# A minibinder against a nickel-type superoxide dismutase maturation protease

The target was the nickel-type superoxide dismutase maturation protease from Cellvibrionales, or possibly one domain of it.

Target sequence: MSKIKLYKVTGESMLPTFRSGDYVLALKRRRIALDIGDVVVVQHPRFGTIIKRLTGITDGSTLLIAGDNRLASTPQPTLGSITPEQVIGKVIFHIAGQKTSVTHH

Starting binder: DDEEEEIEKILKRLVKVMEKNGDLGMEVDEEEFEEFIEEMRKAKDEEEQEEIAYKFLLKNPDYNPNAKA

The two are predicted to dock like this:
């Protein structure tokens, strides 16, 4: 059974791909194909519901994820590797936020 | 692609309705989502689209819509 979920993006680690306040549409499917370069929504044991890019898949089917923002690297511990079971969605659409538009009447 | 642009416009309408109503989230079956898109395409005007989107959001409201980047 496949579901579609809309997520509001918060935070800066996916710049310039997503901005805080943007929305993404995620596909939630039991056997979703995951490819390196996909953007995924992950239920992380330390960080909760996060959105990151899939940057690697190891021989043991462990997944490596990272944010797109090169300038957002922090001294904090890495996100670590994750299991496929922690992936709760794959982003299929990006909807730019419209919080402020001073040029639109 | 014209179809993708149309879907994006529909989704932007949905997002505007979500924001007007306290940032209601959305989680639905894929078939139900496809039906929503078709209803939005057939709507006669913007007011009807907003009504369709509002009813769609209330079907199975999702109160945990955030993903932290």
């Amino acid at each position: 059974m496949s579901k579609i979920k809309l997520y509001k993006v918060t935070g800066e680690s996916m710049l310039p791909t997503f901005r805080s306040g943007d929305y993404v549409l995620a596909l939630k499917r039991r056997r979703i194909a995951l490819d390196i370069g996909d953007v995924v929504v992950v239920q992380h044991p330390r960080f909760g519901t996060i959105i990151k890019r899939l940057t690697g898949i190891t021989d043991g089917s462990t997944l490596l994820i990272a944010g797109d923002n090169r300038l957002a690297s922090t001294p904090q511990p890495t996100l670590g590797s994750i299991t496929p079971e922690q992936v709760i969605g794959k982003v299929i659409f990006h909807i730019a936020g419209q919080k402020t538009s001073v040029t639109h009447h | 692609d014209d179809e993708e642009e149309e879907i994006e416009k529909i989704l932007k309408r949905l997002v505007k309705v979500m924001e007007k109503n306290g940032d209601l989230g959305m989680e639905v079956d894929e078939e139900e989502f496809e039906e929503f898109i078709e209803e939005m395409r057939k709507a006669k005007d913007e007011e009807e689209q907003e009504e369709i989107a509002y009813k769609f959001l209330l079907k199975n409201p999702d109160y945990n819509p955030n993903a932290k980047a």

All structures and binding outcomes described here were computed, not measured.

## The first helix and the paired strands

Trial 1 made the changes E4P/M26D, and the binder's predicted hold on the target was far weaker than at the start. In the binder's first strand, M26 had lain against target I4, K5 and L6 and shared a backbone hydrogen bond with L6. D26 gave these up for a salt bridge to target K5, which lost its bridge to binder D62. In the first helix, P4 only grazed target F93, where E4 had rested. A charge beside hydrophobic residues and a proline in a helix could each have hurt.

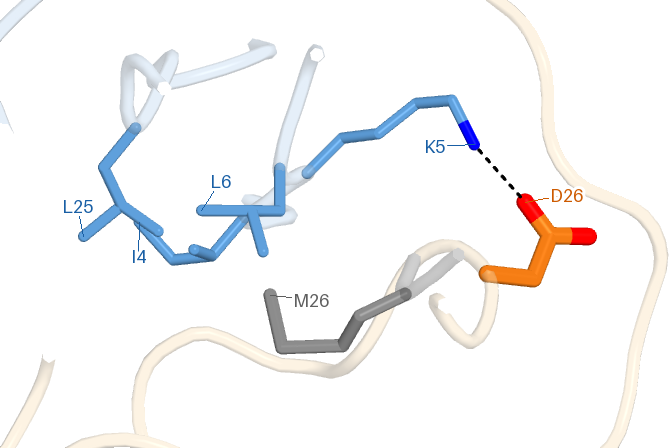
M26D beside target I4, K5, L6 and L25, with the old side chain gray, the new one orange and target residues blue. Each close-up shows one of several predicted models, with close polar atoms joined by dashes; the text goes by what most predictions agree on, which may be fewer bonds.

With I7L/N66Y in place in trial 2, the binder was predicted to outbind the running best, still the starting design. L7 met target F93 as isoleucine had. In the second strand, residue 66 switched from target T10 to K8, whose long aliphatic stem may suit an aromatic ring, and binder A69 settled against target S13. Neither change could be credited alone, and both were carried forward.

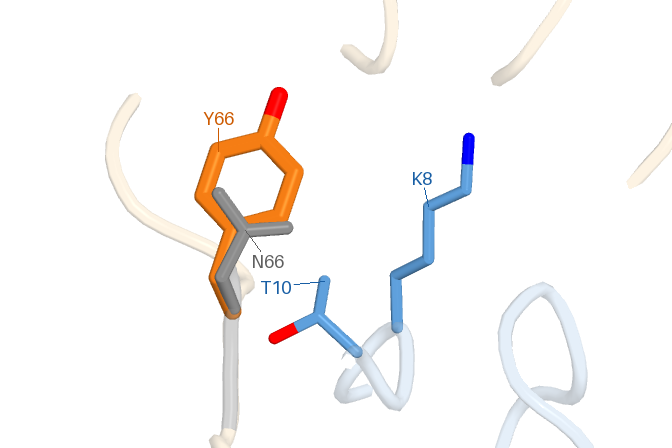
N66Y beside target K8 and T10.

Trial 3 compared L11F/V28M with the running best, and its modelled binding was judged worse. In the first helix, F11 kept leucine's contacts with target L25 and I95 but lost F93. M28 retained the first strand's backbone bond to target I4, yet binder E27 lost its salt bridge to target K28, and binder E30 its backbone bond to target S2. The larger side chains may have shifted the fit.

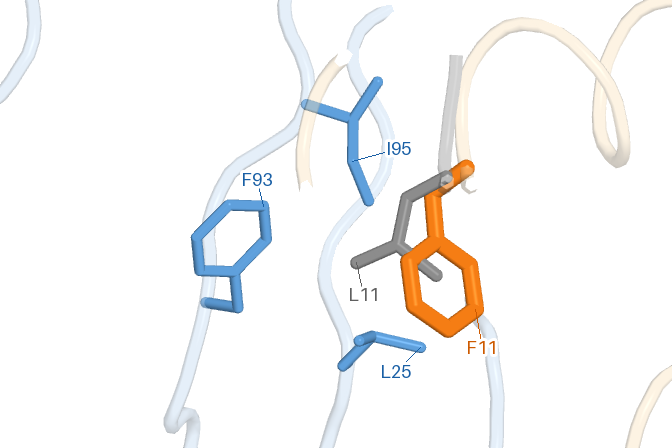
L11F among target L25, F93 and I95.

In trial 4, L7K/Y66F in the binder weakened predicted binding. K7 still lay against target F93 and F66 against target K8, but binder M26 drew away from target I4 and K5. Lysine may be a poorer partner than leucine for that hydrophobic patch, though the contacts did not establish the cause.

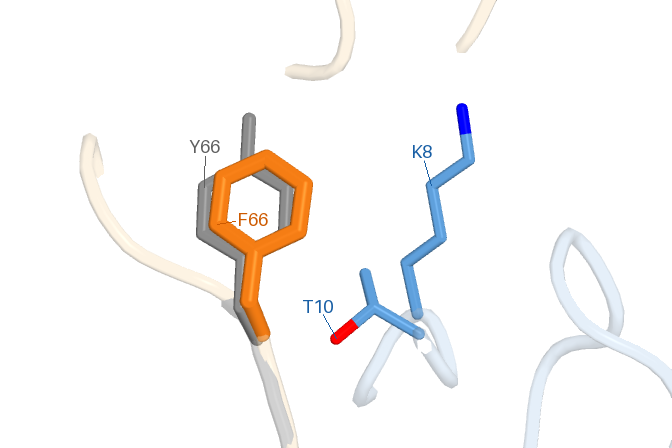
Y66F beside target K8 and T10.

## The first strand and the C-terminal loop

Per the model, binding after E27P/P65L in trial 5 moved far downward from the running best. Binder E27 had touched target K3 and K5 and formed a salt bridge with K28, whereas P27 made no lasting contact. The loop residue L65 kept proline's backbone bond to target K8, but binder D23 lost its bridge to that lysine. Removing both an acid and a backbone NH at position 27 plausibly disturbed the strand, although P65L may have contributed.

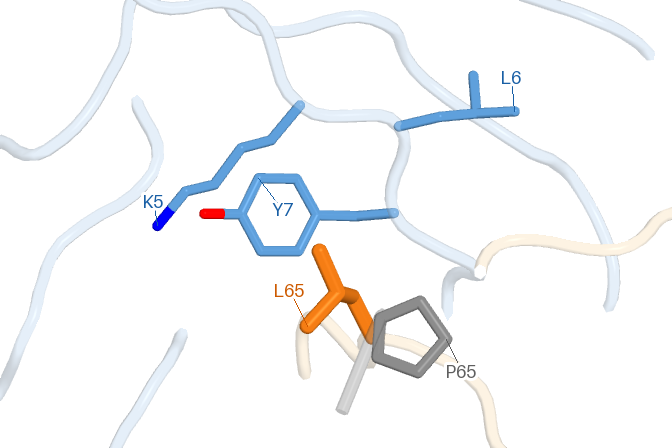
P65L near target K5, L6 and Y7.

In the L14Y/E27K variant of trial 6, the binder's computed hold was far weaker. L14, in the first helix, had only brushed target L6, while E27 had faced target K3, K5 and K28. The variant could not be placed reliably, so its contacts were unknown. Repulsion between lysines and crowding by tyrosine were both possible causes.

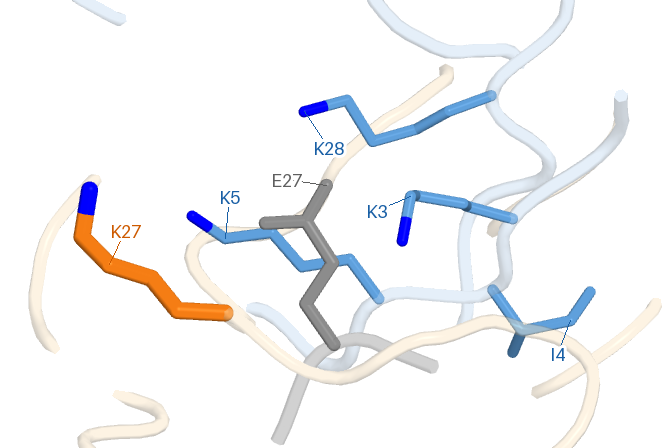
E27K laid onto the earlier design's pose, with target K3, I4, K5 and K28.

With N64Y/Y66F in trial 7, the binder appeared roughly to match the running best in predicted binding, and neither change was kept. Loop residue 64 skimmed target K5 before and after, F66 stayed on target K8, and binder L14 gained contact with target L6. The hydroxyl of Y66 thus seemed dispensable, which pointed toward L7K as the likelier cost in trial 4.

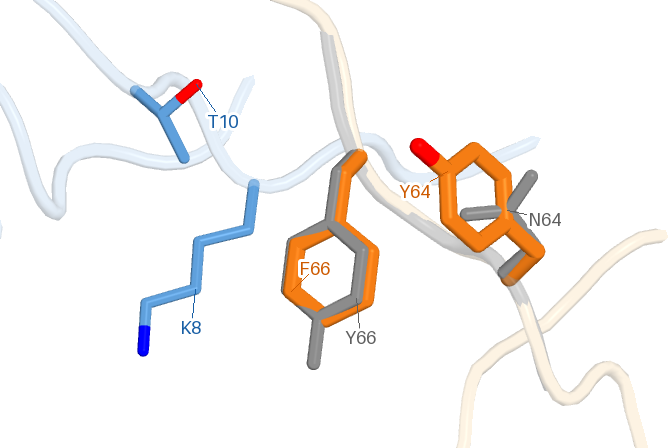
Y66F and N64Y, with target K8 and T10.

## The helices and the second strand

Trial 8 set E30R/F33I, both in the second helix, against the running best, and predicted binding was judged far worse. Both residues still touched target I4, but R30 lost its backbone bond and packing with target S2, and I33 no longer reached target L25. Isoleucine may have been too short to replace the ring, and arginine may have been unwelcome near target R29.

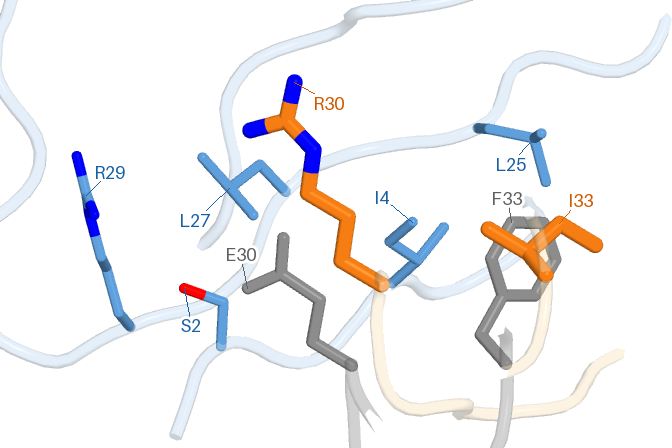
E30R and F33I, with target S2, I4, L25, L27 and R29.

In trial 9, E19G/A67P greatly weakened modelled binding and left no trustworthy placement for the binder. E19, in the first helix, had hydrogen-bonded to target Y23. A67 had nestled against target Y7 and I51 while its backbone bonded to K8 and T10. Proline cannot donate a backbone hydrogen bond and glycine tends to loosen helices, so either could have been responsible.

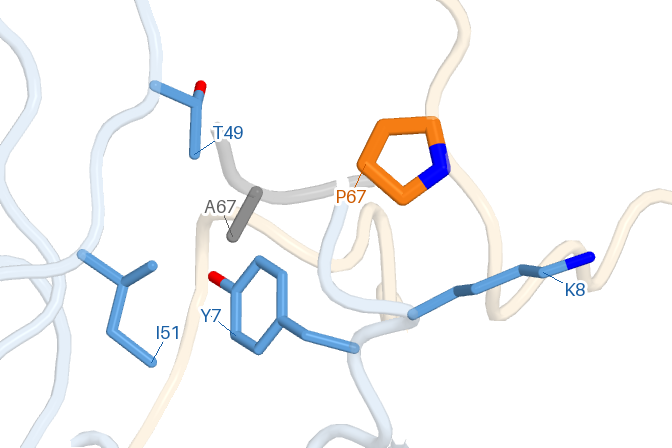
A67P laid onto the earlier design's pose, with target Y7, K8, T49 and I51.

Per the model, binding after V28A/K68H in trial 10 moved upward from the running best. A28 kept the backbone bond to target I4. H68 kept those to target T49 and I51 and added a hydrogen bond to T10, a natural partner for an imidazole. Binder L14 and D62 gained packing against target L6 and K5 respectively, while binder M26 left target I4 and K5. The new bond, the smaller residue at 28, or both may have helped. Both changes were carried forward.

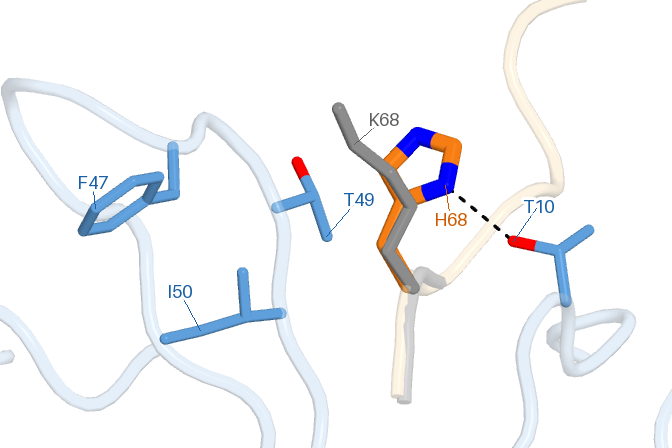
K68H among target T10, F47, T49 and I50.

In the E8S/Y66H variant of trial 11, the binder's predicted hold was essentially unchanged. S8, in the first helix, still touched target F93, and H66 still lay on target K8, although binder D23 lost its salt bridge there. Histidine seemed an adequate substitute ring, but the running best stayed as it was.

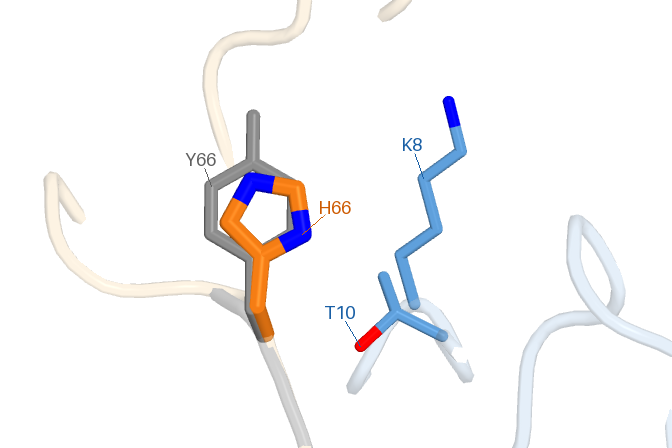
Y66H beside target K8 and T10.

## Around target I4, L6 and L25

With E4S/M26G in place in trial 12, the binder was predicted to underperform the running best. S4 lost steady contact with target F93, and G26 kept the backbone bond to target L6 but had no side chain to pack there. The salt bridges from binder E27 to target K28 and from binder D29 to target K3 also disappeared, perhaps because glycine loosened the strand.

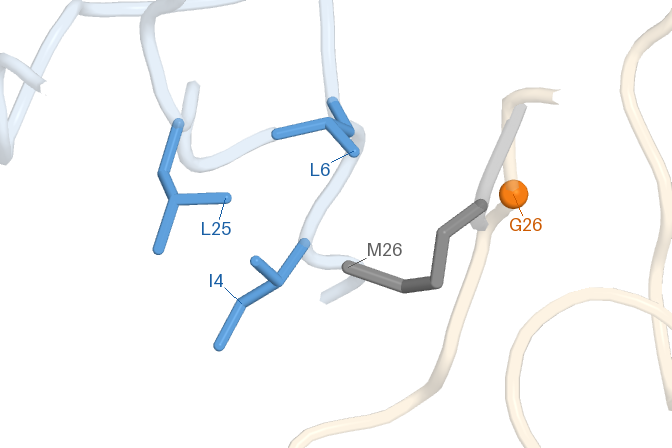
M26G beside target I4, L6 and L25.

Trial 13 weighed V15W/F33M against the running best, and its computed binding was judged far worse. V15, in the first helix, had rested on target Y23, and F33 on target I4 and L25. No dependable arrangement emerged for the variant, so crowding by tryptophan and loss of the phenyl ring remained conjectures.

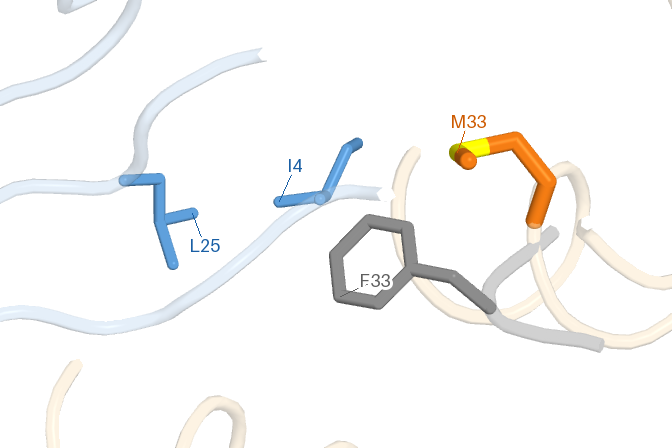
F33M with target I4 and L25.

In trial 14, A28V/Y66H weakened predicted binding. V28 kept the backbone bond to target I4, H66 touched target T10 as well as K8, and binder M26 regained target I4 and K5. However, binder M18 left target Y23, binder D62 stopped packing against target K5, and binder D23 lost its bridge to target K8. Since Y66H had been tolerated in trial 11, restoring valine was the likelier cost.

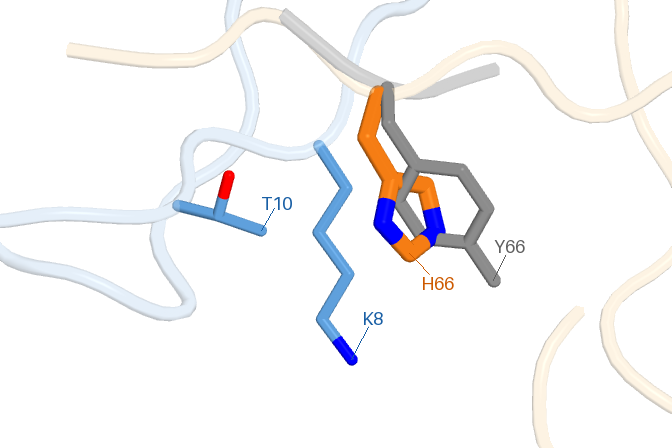
Y66H with target K8 and T10.

Per the model, binding after M26T/A28S in trial 15 fell far below the running best, and the binder's position became uncertain. M26 and A28 had made backbone bonds to target L6 and I4 respectively, with M26 also packed against L6. The new hydroxyls may have been poorly suited to this hydrophobic stretch, though their effects could not be separated.

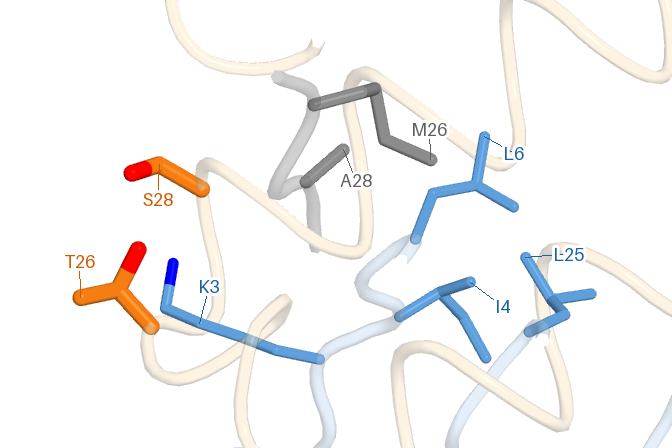
M26T and A28S laid onto the earlier design's pose, with target K3, I4, L6 and L25.

In the E4A/M26V variant of trial 16, the binder's expected hold was about the same, and neither change was kept. A4 made only glancing contact with target F93, while V26 preserved both the backbone bond and the packing with target L6. Valine resembles threonine in shape, which suggested that polarity, more than branching, had been the difficulty in trial 15.

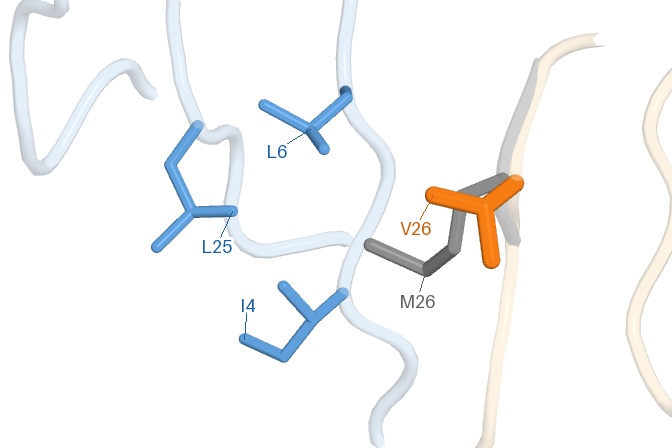
M26V beside target I4, L6 and L25.

## The whole interface

The best design came from trial 10 and carried I7L/V28A/N66Y/K68H. It was predicted to bind far better than the start, with a confidently modelled interface.

Final binder: DDEEEELEKILKRLVKVMEKNGDLGMEADEEEFEEFIEEMRKAKDEEEQEEIAYKFLLKNPDYNPYAHA

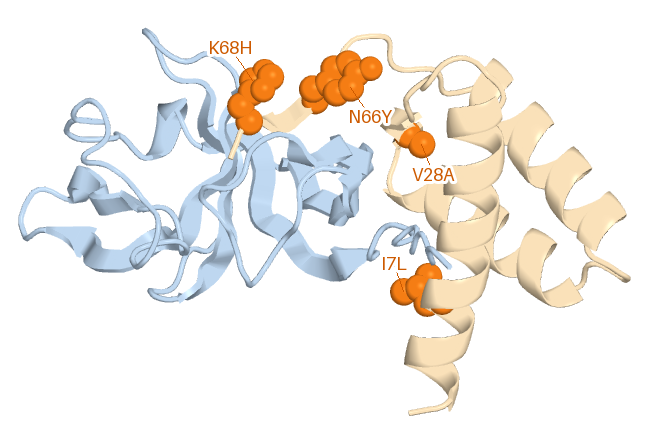
The final complex, with the target pale blue, the binder pale orange and side chains that differ from the start as orange spheres.

The predictions favor a binder that pairs backbone with this target in two places: binder residues 26 to 30 along target S2, I4 and L6, and binder residues 65 to 69 along target K8, T10, T49 and I51. In the first stretch, they favor methionine or valine at 26, a small nonpolar alanine at 28, and acids at 27, 29 and 30 facing target K28, K3 and R29. In the second, they favor an aromatic ring at 66, alanine at 67 and a hydrogen-bonding histidine at 68.

Around these strands, the favored design lays binder L7 and L11 over the target's F93 and I95 patch, binder L14, V15 and M18 over its L6 and Y23 patch, and binder F33 against its I4 and L25. Binder D23 and D62 pair with target K8 and K5, while binder positions 4, 8 and 64 appeared to allow some variation.

Because changes came in pairs, single-residue preferences remain inferences. With that limit, the predictions argue against proline in either strand, glycine at 26, polar side chains at 26 or 28, positive charge at 7, 27 or 30, bulky aromatics at 11, 14 or 15, and giving up the ring at 33.